Binder mutations at a predicted interface with V-type ATP synthase subunit E

Target, V-type ATP synthase subunit E from a Deltaproteobacteria bacterium (possibly a single domain): MSEKELLQSLEEDTKRECDAMLENARREAEITEKRAAEEMGKVKEQRLEQTRTSLKLERVKRLAGARAYANEVLLKERQRAAAKALDEVNAGLHELRKEKEYPEIVKRLFKEAMDRWRAFMKEEKALAVVPKQDISLFKDLSSSAAYEIVAYETGDMSPGVIVIGKDERFKIINTLHSRLEMARSELVSMIDKALFGEILKSN

Starting binder, a 77-residue miniprotein: MSRRRRRAELRRVIVKIIARAIAFGDVDPLEEMEEIFLRFRGADDDEVEEIVKEFRKDLKKLRERWSESGSVEYVRR

This is the structural model for those sequences.
């Protein structure tokens, strides 16, 4: 082998080595670009999925809140309607003064109050306070040692009677208004059920 | 319009029944209530009977409360 042939062989070997290095660098660059693109795609999909999940949760929360608010408004309107009906009951109790049965009603309330007074206070003499316009209804109930019937002197009084001891320590209120007020919450509930209650199926 | 009218009729009947229960302590439902429930709510006879039964039961509890306890107040010194 001549010196000239040896130098050519060495140059060819060096060129092959350089070309191989360049080819390896291009391959490595392609792999790096593919990995970067795949990682970017994964990050993008993760961020989109996180956003979709967050939006779904926010939508569920907003719909639940809107439903709860709508139900609250509906229930409040039903309660207002029932309370208004009870105000009509109260107004109607005053109109009972025009009924034929009114003397029977007030005499019954009086008897009930006096029976409770006797059981509670025994023999203490009482004042039976009645509405001014109702005094004539008690003409047949003569005054006795047990009670004196007096007019309510200040303002309007509900049909019925207030029984008071002489020292004013105790009183028994048996008026139509006091009966309504004692049961107000129950009456509102009953009216609401009757007007707006669903025909129930238990599930 | 006719739904609103029927609801107003039911309201008047309920108001009358409650006023009568307060005034007399009588808890028997009025026949008017059953008729109005049939027209207003579209309920059949069994459903109306159940609604009236529940309403009567609630009124009976109130009657017992009214007859067992009056409003007794201490006047403060």
């Amino acid at each position: 082998m001549s010196e000239k042939e040896l130098l050519q062989s060495l140059e060819e070997d060096t060129k092959r080595e350089c070309d191989a290095m360049l080819e390896n660098a291009r391959r490595e660059a392609e792999i790096t670009e593919k990995r970067a693109a795949e990682e970017m795609g994964k990050v993008k999909e993760q961020r989109l999925e996180q956003t979709r999940t967050s939006l779904k949760l926010e939508r569920v929360k907003r719909l639940a809140g809107a439903r709860a608010y709508a139900n609250e408004v509906l229930l409040k309107e039903r309660q207002r309607a029932a309370a208004k009906a009870l105000d009509e009951v109260n107004a109607g109790l005053h109109e009972l003064r025009k009924e034929k049965e009114y003397p029977e009603i007030v005499k019954r309330l009086f008897k009930e109050a006096m029976d409770r007074w006797r059981a509670f206070m025994k023999e203490e003499k009482a004042l039976a306070v009645v509405p001014k316009q109702d005094i004539s209804l008690f003409k047949d109930l003569s005054s006795s040692a047990a009670y004196e019937i007096v007019a309510y002197e200040t303002g309007d009084m509900s049909p019925g009677v207030i029984v008071i001891g002489k020292d004013e320590r105790f009183k028994i209120i048996n008026t139509l208004h006091s009966r309504l007020e004692m049961a107000r919450s129950e009456l509102v509930s009953m009216i609401d059920k009757a007007l707006f209650g669903e025909i129930l199926k238990s599930n | 319009m006719s739904r609103r009218r029927r609801r107003a009729e039911l309201r008047r009947v309920i108001v009358k029944i409650i006023a009568r229960a307060i005034a007399f302590g009588d808890v028997d439902p009025l026949e008017e209530m059953e008729e109005i429930f049939l027209r207003f709510r579209g309920a059949d006879d069994d459903e109306v009977e159940e609604i009236v039964k529940e309403f009567r039961k609630d009124l009976k509890k109130l009657r017992e409360r009214w007859s067992e306890s009056g409003s007794v107040e201490y006047v403060r010194r």

The site is largely helical. In the starting model, binder helix 1 lies against target Ala85, Glu88, Val89, Leu93 and Ile105, helix 2 reaches target Ala194, and helix 3 follows the target from Arg179 to Met190. A short binder strand runs beside target Arg169 to Ile173. All structures and effects here come from computer prediction, with no laboratory measurement. Every mutation is in the binder, and each variant is built on and compared with the reference, the best design up to that point.

The variant p.Arg11Tyr + p.Arg41Asn + p.Asp58Leu is predicted to weaken binding. In helix 1, Tyr11 hydrogen-bonds to target Glu88 but cannot reproduce the arginine's salt bridge. In helix 2, the shorter Asn41 gives up hydrogen bonds to the backbone of target Ala194 and Gly197. These losses plausibly outweigh the contact that Leu58, in helix 3, adds with target Glu186.

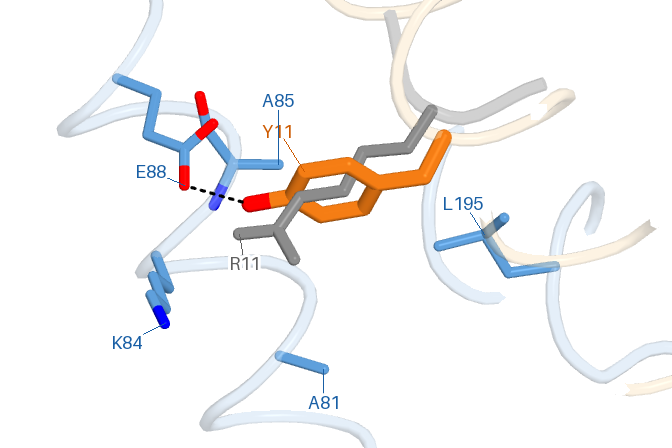
Position 11 in p.Arg11Tyr near target Ala85, Glu88 and Leu195, with the old side chain gray, the new one orange and target residues blue. These views use one predicted model apiece and draw its polar contacts as dashes; only those that persist from model to model count as bonds in the text.

On this prediction, p.Val15Trp + p.Trp66Tyr would make binding much weaker. The variant has no reliable placement on the target, so explanations rest on the old contacts. Val15 fits against target Ala85, Glu88 and Val89, where tryptophan may be too bulky. Trp66, in helix 3, lies over target Arg179, Met182 and Ala183 and hydrogen-bonds to the Arg179 backbone, an arrangement tyrosine may not match.

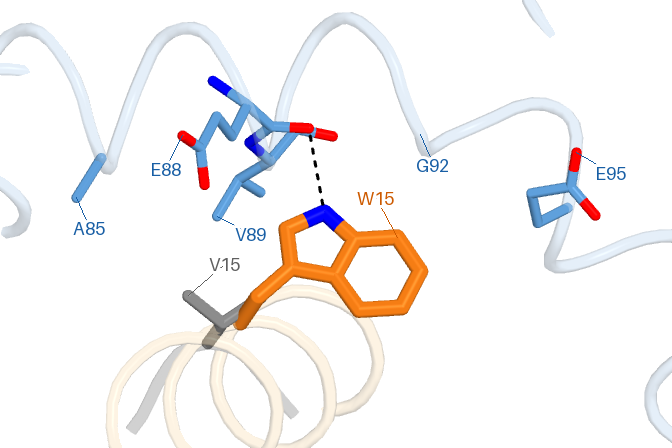
The p.Val15Trp mutation with target Ala85, Glu88, Val89 and Gly92.

For modelled binding, p.Phe37Tyr + p.Leu59Phe + p.Tyr74Asp is inconsequential. Tyr37, in helix 2, adds a hydrogen bond to the backbone of target Ala194, Phe59 keeps the leucine's contact with target Met190, and Asp74, in the strand, forms a salt bridge with target Arg169. A lost backbone pairing between binder Ser71 and target Ile173 may offset these gains. The starting design remains the reference.

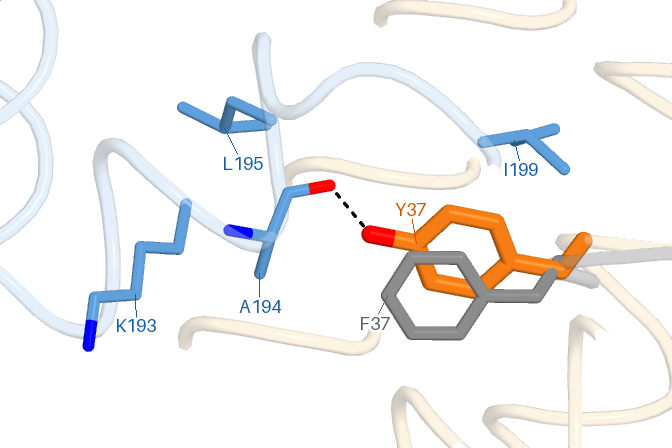
The p.Phe37Tyr mutation with target Ala194, Leu195 and Ile199.

The predicted result of p.Arg20Pro + p.Arg65Lys + p.Trp66Phe is a large setback. The model cannot dock this variant with confidence. Arg20 only grazes target Glu101, but proline lacks a backbone NH and may distort helix 1. Arg65, in helix 3, forms a salt bridge with target Glu186, which lysine could in principle keep. Phenylalanine at position 66 lacks the tryptophan's ring NH and some of its surface. Both replacements of Trp66 accompany a large loss, although neither is tested alone.

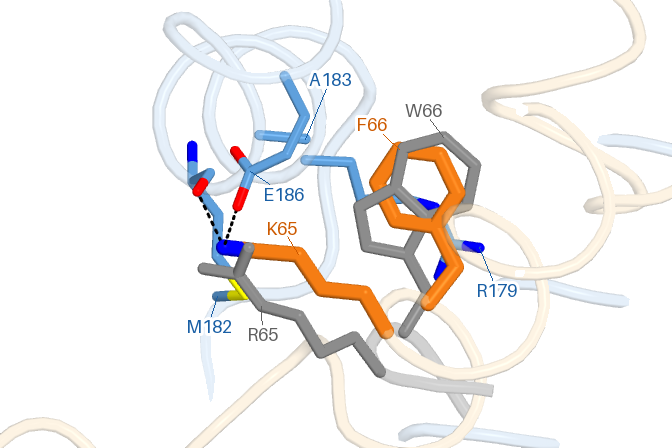
The p.Arg65Lys + p.Trp66Phe mutations with target Arg179, Met182, Ala183 and Glu186.

Relative to the reference, p.Leu10Ile + p.Glu73Leu is expected to be a stronger binder. Ile10, in helix 1, has less contact with target Leu195 than leucine does. In the strand, position 73 exchanges backbone pairing with target Lys171 for nonpolar contact with target Phe120. Binder Ser71 now hydrogen-bonds to target Arg116, and binder Asp58 forms a salt bridge with target Lys193. This rearrangement may underlie the gain, though neither mutation can be credited alone. Both are carried into the new reference.

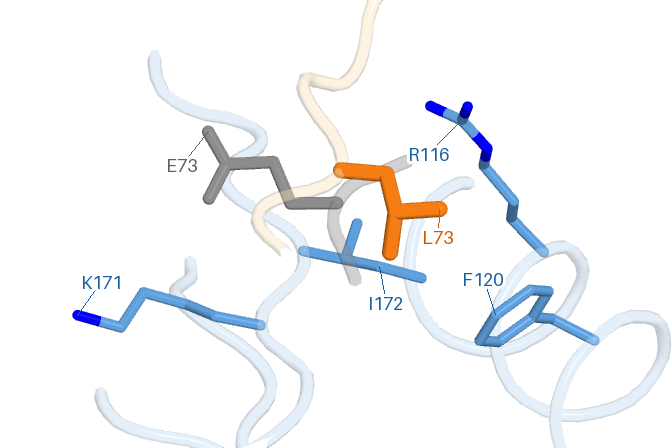
The p.Glu73Leu mutation, with the old binder overlaid on the new pose, near target Arg116, Phe120 and Lys171.

In the model, p.Ile22Leu + p.Phe24Ala + p.Val75Ala greatly weakens binding. In helix 1, Leu22 stays against target Leu180 but loses Leu93 and Leu176, suggesting that side-chain branching matters here. Ala24 is too small to cover target Glu101 and Ile105, and its backbone hydrogen bond to target Arg108 disappears. Ala75 still meets target Phe170, so the helix 1 changes are the likelier cause.

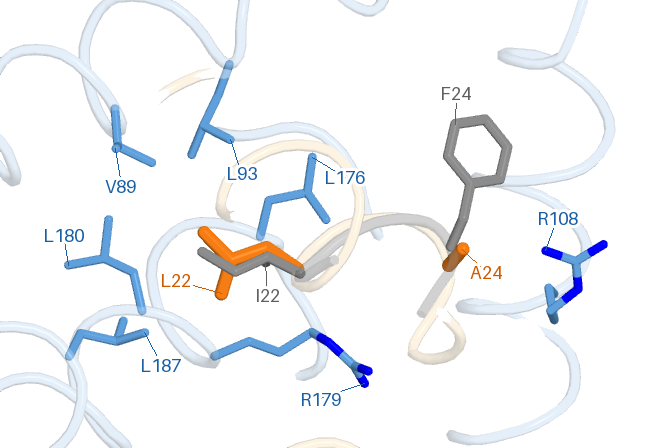
The p.Ile22Leu + p.Phe24Ala mutations with target Leu93, Arg108, Leu176 and Leu180.

On this prediction, p.Met33Ile + p.Arg76Lys would make binding weaker. Position 33, in helix 2, has no persistent target contact with either side chain. Lys76, in the terminal loop, retains the arginine's packing and backbone pairing with target Arg169. The contacts do not explain the decline.

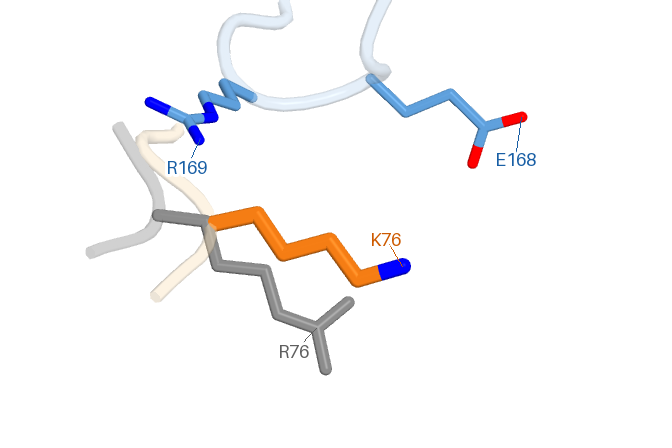
The p.Arg76Lys mutation with target Glu168 and Arg169.

For computed binding, p.Arg7Tyr + p.Asp58Val + p.Leu62Asn makes little difference. Position 7, in helix 1, shifts from target Phe196 to Leu195. Val58 loses the salt bridge to target Lys193, while Asn62, in helix 3, trades packing against target Leu187 for a hydrogen bond to target Glu186. Binder Lys61 also gains a salt bridge with that glutamate, so gains and losses may cancel. The reference is unchanged.

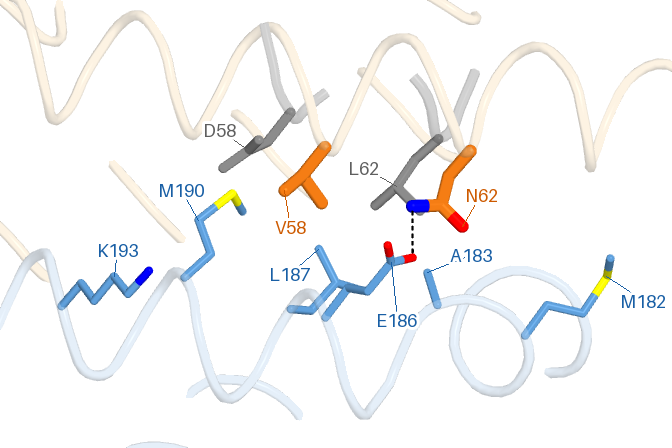
The p.Asp58Val + p.Leu62Asn mutations with target Glu186, Leu187, Met190 and Lys193.

The variant p.Arg11His + p.Asp58Leu + p.Ser71Pro amounts to a predicted setback. His11 replaces the salt bridge to target Glu88 with a hydrogen bond, and Leu58 cannot pair with target Lys193. Pro71, in the loop before the strand, adds contact with target Glu112 and Ala113 but lacks the serine hydroxyl that bonds to target Arg116. Because a neutral variant also loses the Lys193 salt bridge, position 11 is a stronger suspect than position 58.

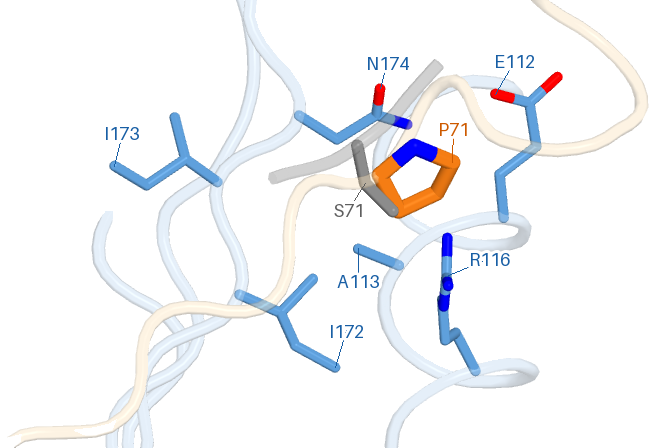
The p.Ser71Pro mutation with target Glu112, Ala113, Arg116 and Asn174.

Compared with the reference, p.Ala19Ile + p.Asp58Asn + p.Leu73Lys is a stronger predicted binder. Ala19, in helix 1, hardly reaches the target, whereas Ile19 fills a nonpolar patch formed by target Val89, Gly92, Leu93 and Leu96. Asn58 keeps contact with target Met190 without the salt bridge, and Lys73 leaves target Phe120 and only brushes the target strand. Burial of Ile19 is the most plausible source of the gain, though it is not isolated. All three mutations join the reference.

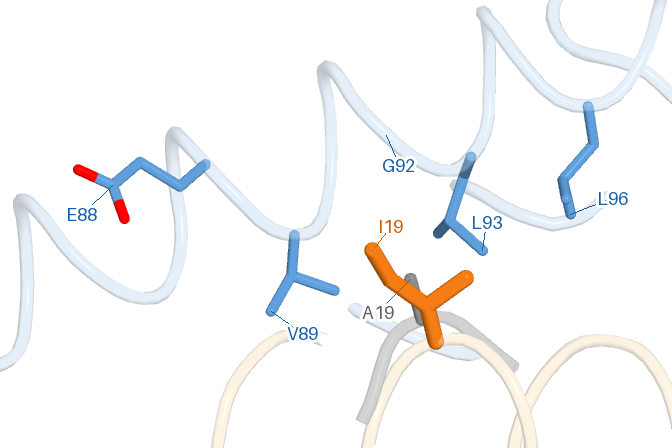
The p.Ala19Ile mutation with target Val89, Gly92, Leu93 and Leu96.

The combination p.Phe24Glu + p.Ser71Ala + p.Val72Met is computed to weaken binding. Glu24 loses the ring's contacts with target Glu101 and Ile105 and forms no salt bridge with nearby target Arg108. In the loop, position 71 is peripheral before and after, while Met72 loosens the valine's fit against target Arg116 and Ile172. Lost packing at either position 24 or 72 could account for the result.

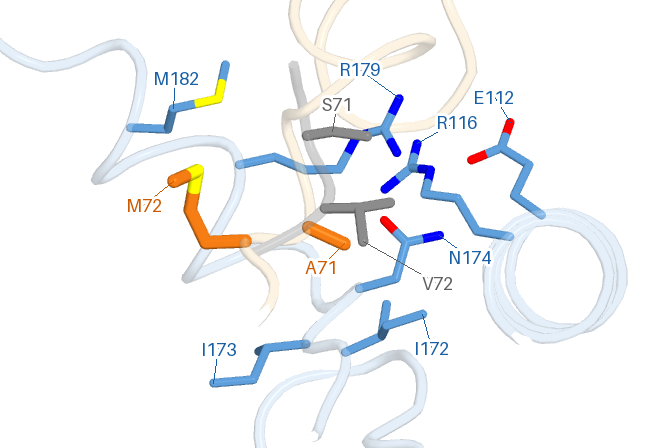
The p.Ser71Ala + p.Val72Met mutations with target Arg116, Ile172 and Ile173.

On this prediction, p.Ser69Asn + p.Val75Ile would leave binding about the same. Position 69, at the end of helix 3, loses only a marginal contact with target Arg116. Ile75 extends the valine's contact with target Lys171 across target Glu168 to Phe170 and pairs with the Arg169 backbone. Extra contact along this strand apparently adds little, and neither mutation is retained.

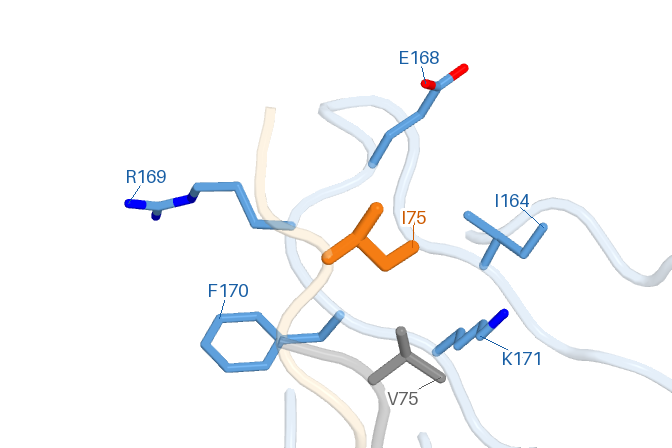
The p.Val75Ile mutation, with the old binder overlaid on the new pose, near target Glu168, Arg169, Phe170 and Lys171.

For predicted binding, p.Phe24Glu + p.Arg65Lys + p.Glu68Lys is harmful. Glu24 again gives up contact with target Glu101 and Ile105. Lys65 preserves the salt bridge to target Glu186 and adds contact with target Met182, making it a less likely cause. Lys68, in helix 3, loses a backbone hydrogen bond to target Arg116, possibly because the positive charges repel.

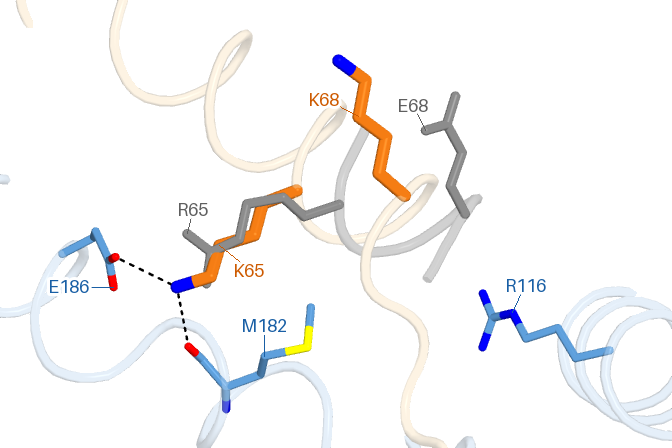
The p.Arg65Lys + p.Glu68Lys mutations with target Arg116, Met182 and Glu186.

The modelled outcome of p.Arg11Phe + p.Ala23Val is a setback. Phe11 adds contact with target Leu195 but, like tyrosine and histidine, forms no salt bridge with target Glu88. Val23, in helix 1, reaches target Leu96 and Leu176 but loses a backbone hydrogen bond to target Arg108. It may also crowd its neighbors, since binder Ile19 leaves target Leu96 and binder Phe24 leaves target Glu101.

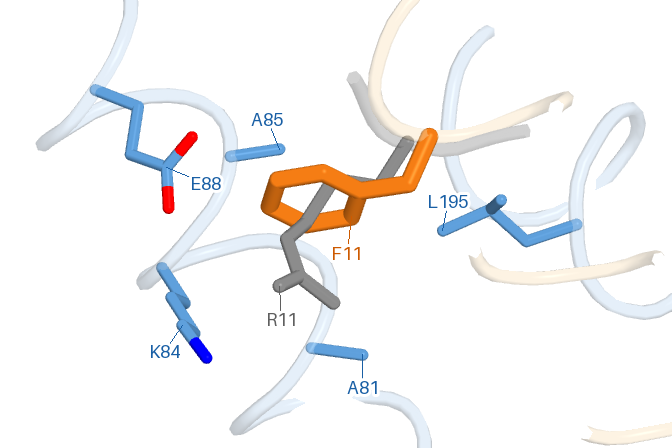
The p.Arg11Phe mutation with target Lys84, Ala85, Glu88 and Leu195.

Against the reference, p.Ile19Thr + p.Phe24Met + p.Glu47Phe is expected to be a weaker binder. The smaller, polar Thr19 loses target Val89 and Leu96, consistent with a preference for nonpolar bulk there. Met24 keeps contact with target Glu101 and Ile105 but not the backbone hydrogen bond to target Arg108. Phe47, in helix 3, spreads from target Ile199 onto Gly197 and Glu198, apparently without compensating.

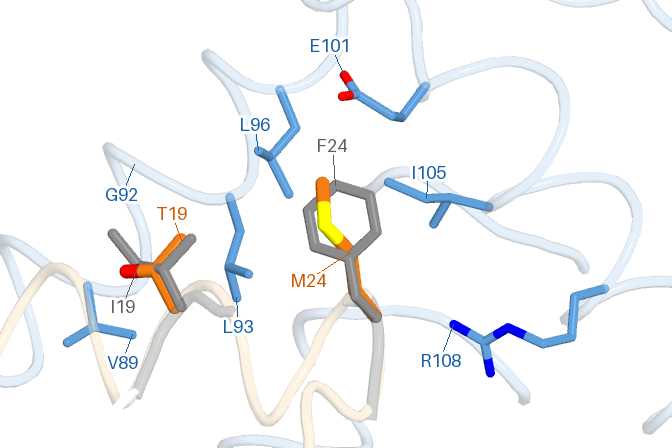
The p.Ile19Thr + p.Phe24Met mutations with target Val89, Leu96, Ile105 and Arg108.

The best design overall carries p.Leu10Ile + p.Ala19Ile + p.Asp58Asn + p.Glu73Lys. It is predicted to bind far better than the start, through a confidently modelled interface.

Final binder: MSRRRRRAEIRRVIVKIIIRAIAFGDVDPLEEMEEIFLRFRGADDDEVEEIVKEFRKNLKKLRERWSESGSVKYVRR

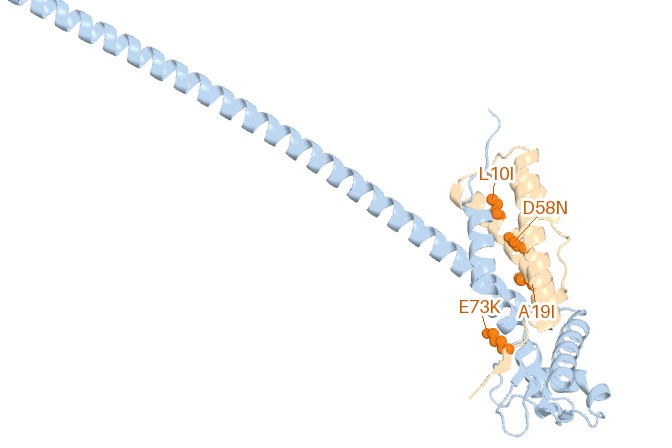
The final complex, with the target pale blue, the binder pale orange and side chains that differ from the start as orange spheres.

Although no mutation is tested alone, the predictions favor a close nonpolar fit along binder helix 1. This means a compact Val15, isoleucines at 18, 19 and 22 over the target surface formed by Val89, Leu93, Leu96 and Leu180, a small Ala23, and an aromatic Phe24 against target Ile105. They also favor binder Arg11 opposite target Glu88, binder Arg41 reaching the backbone of target Ala194, and binder Trp66 over target Arg179 and Ala183. Binder positions 58 and 73 appear more tolerant, and extra contact with the target strand brings no clear benefit. Changes to avoid on this evidence are aromatic replacements of Arg11, added bulk at 15 or 23, proline within helix 1, and smaller or more polar side chains at 19, 24 or 66.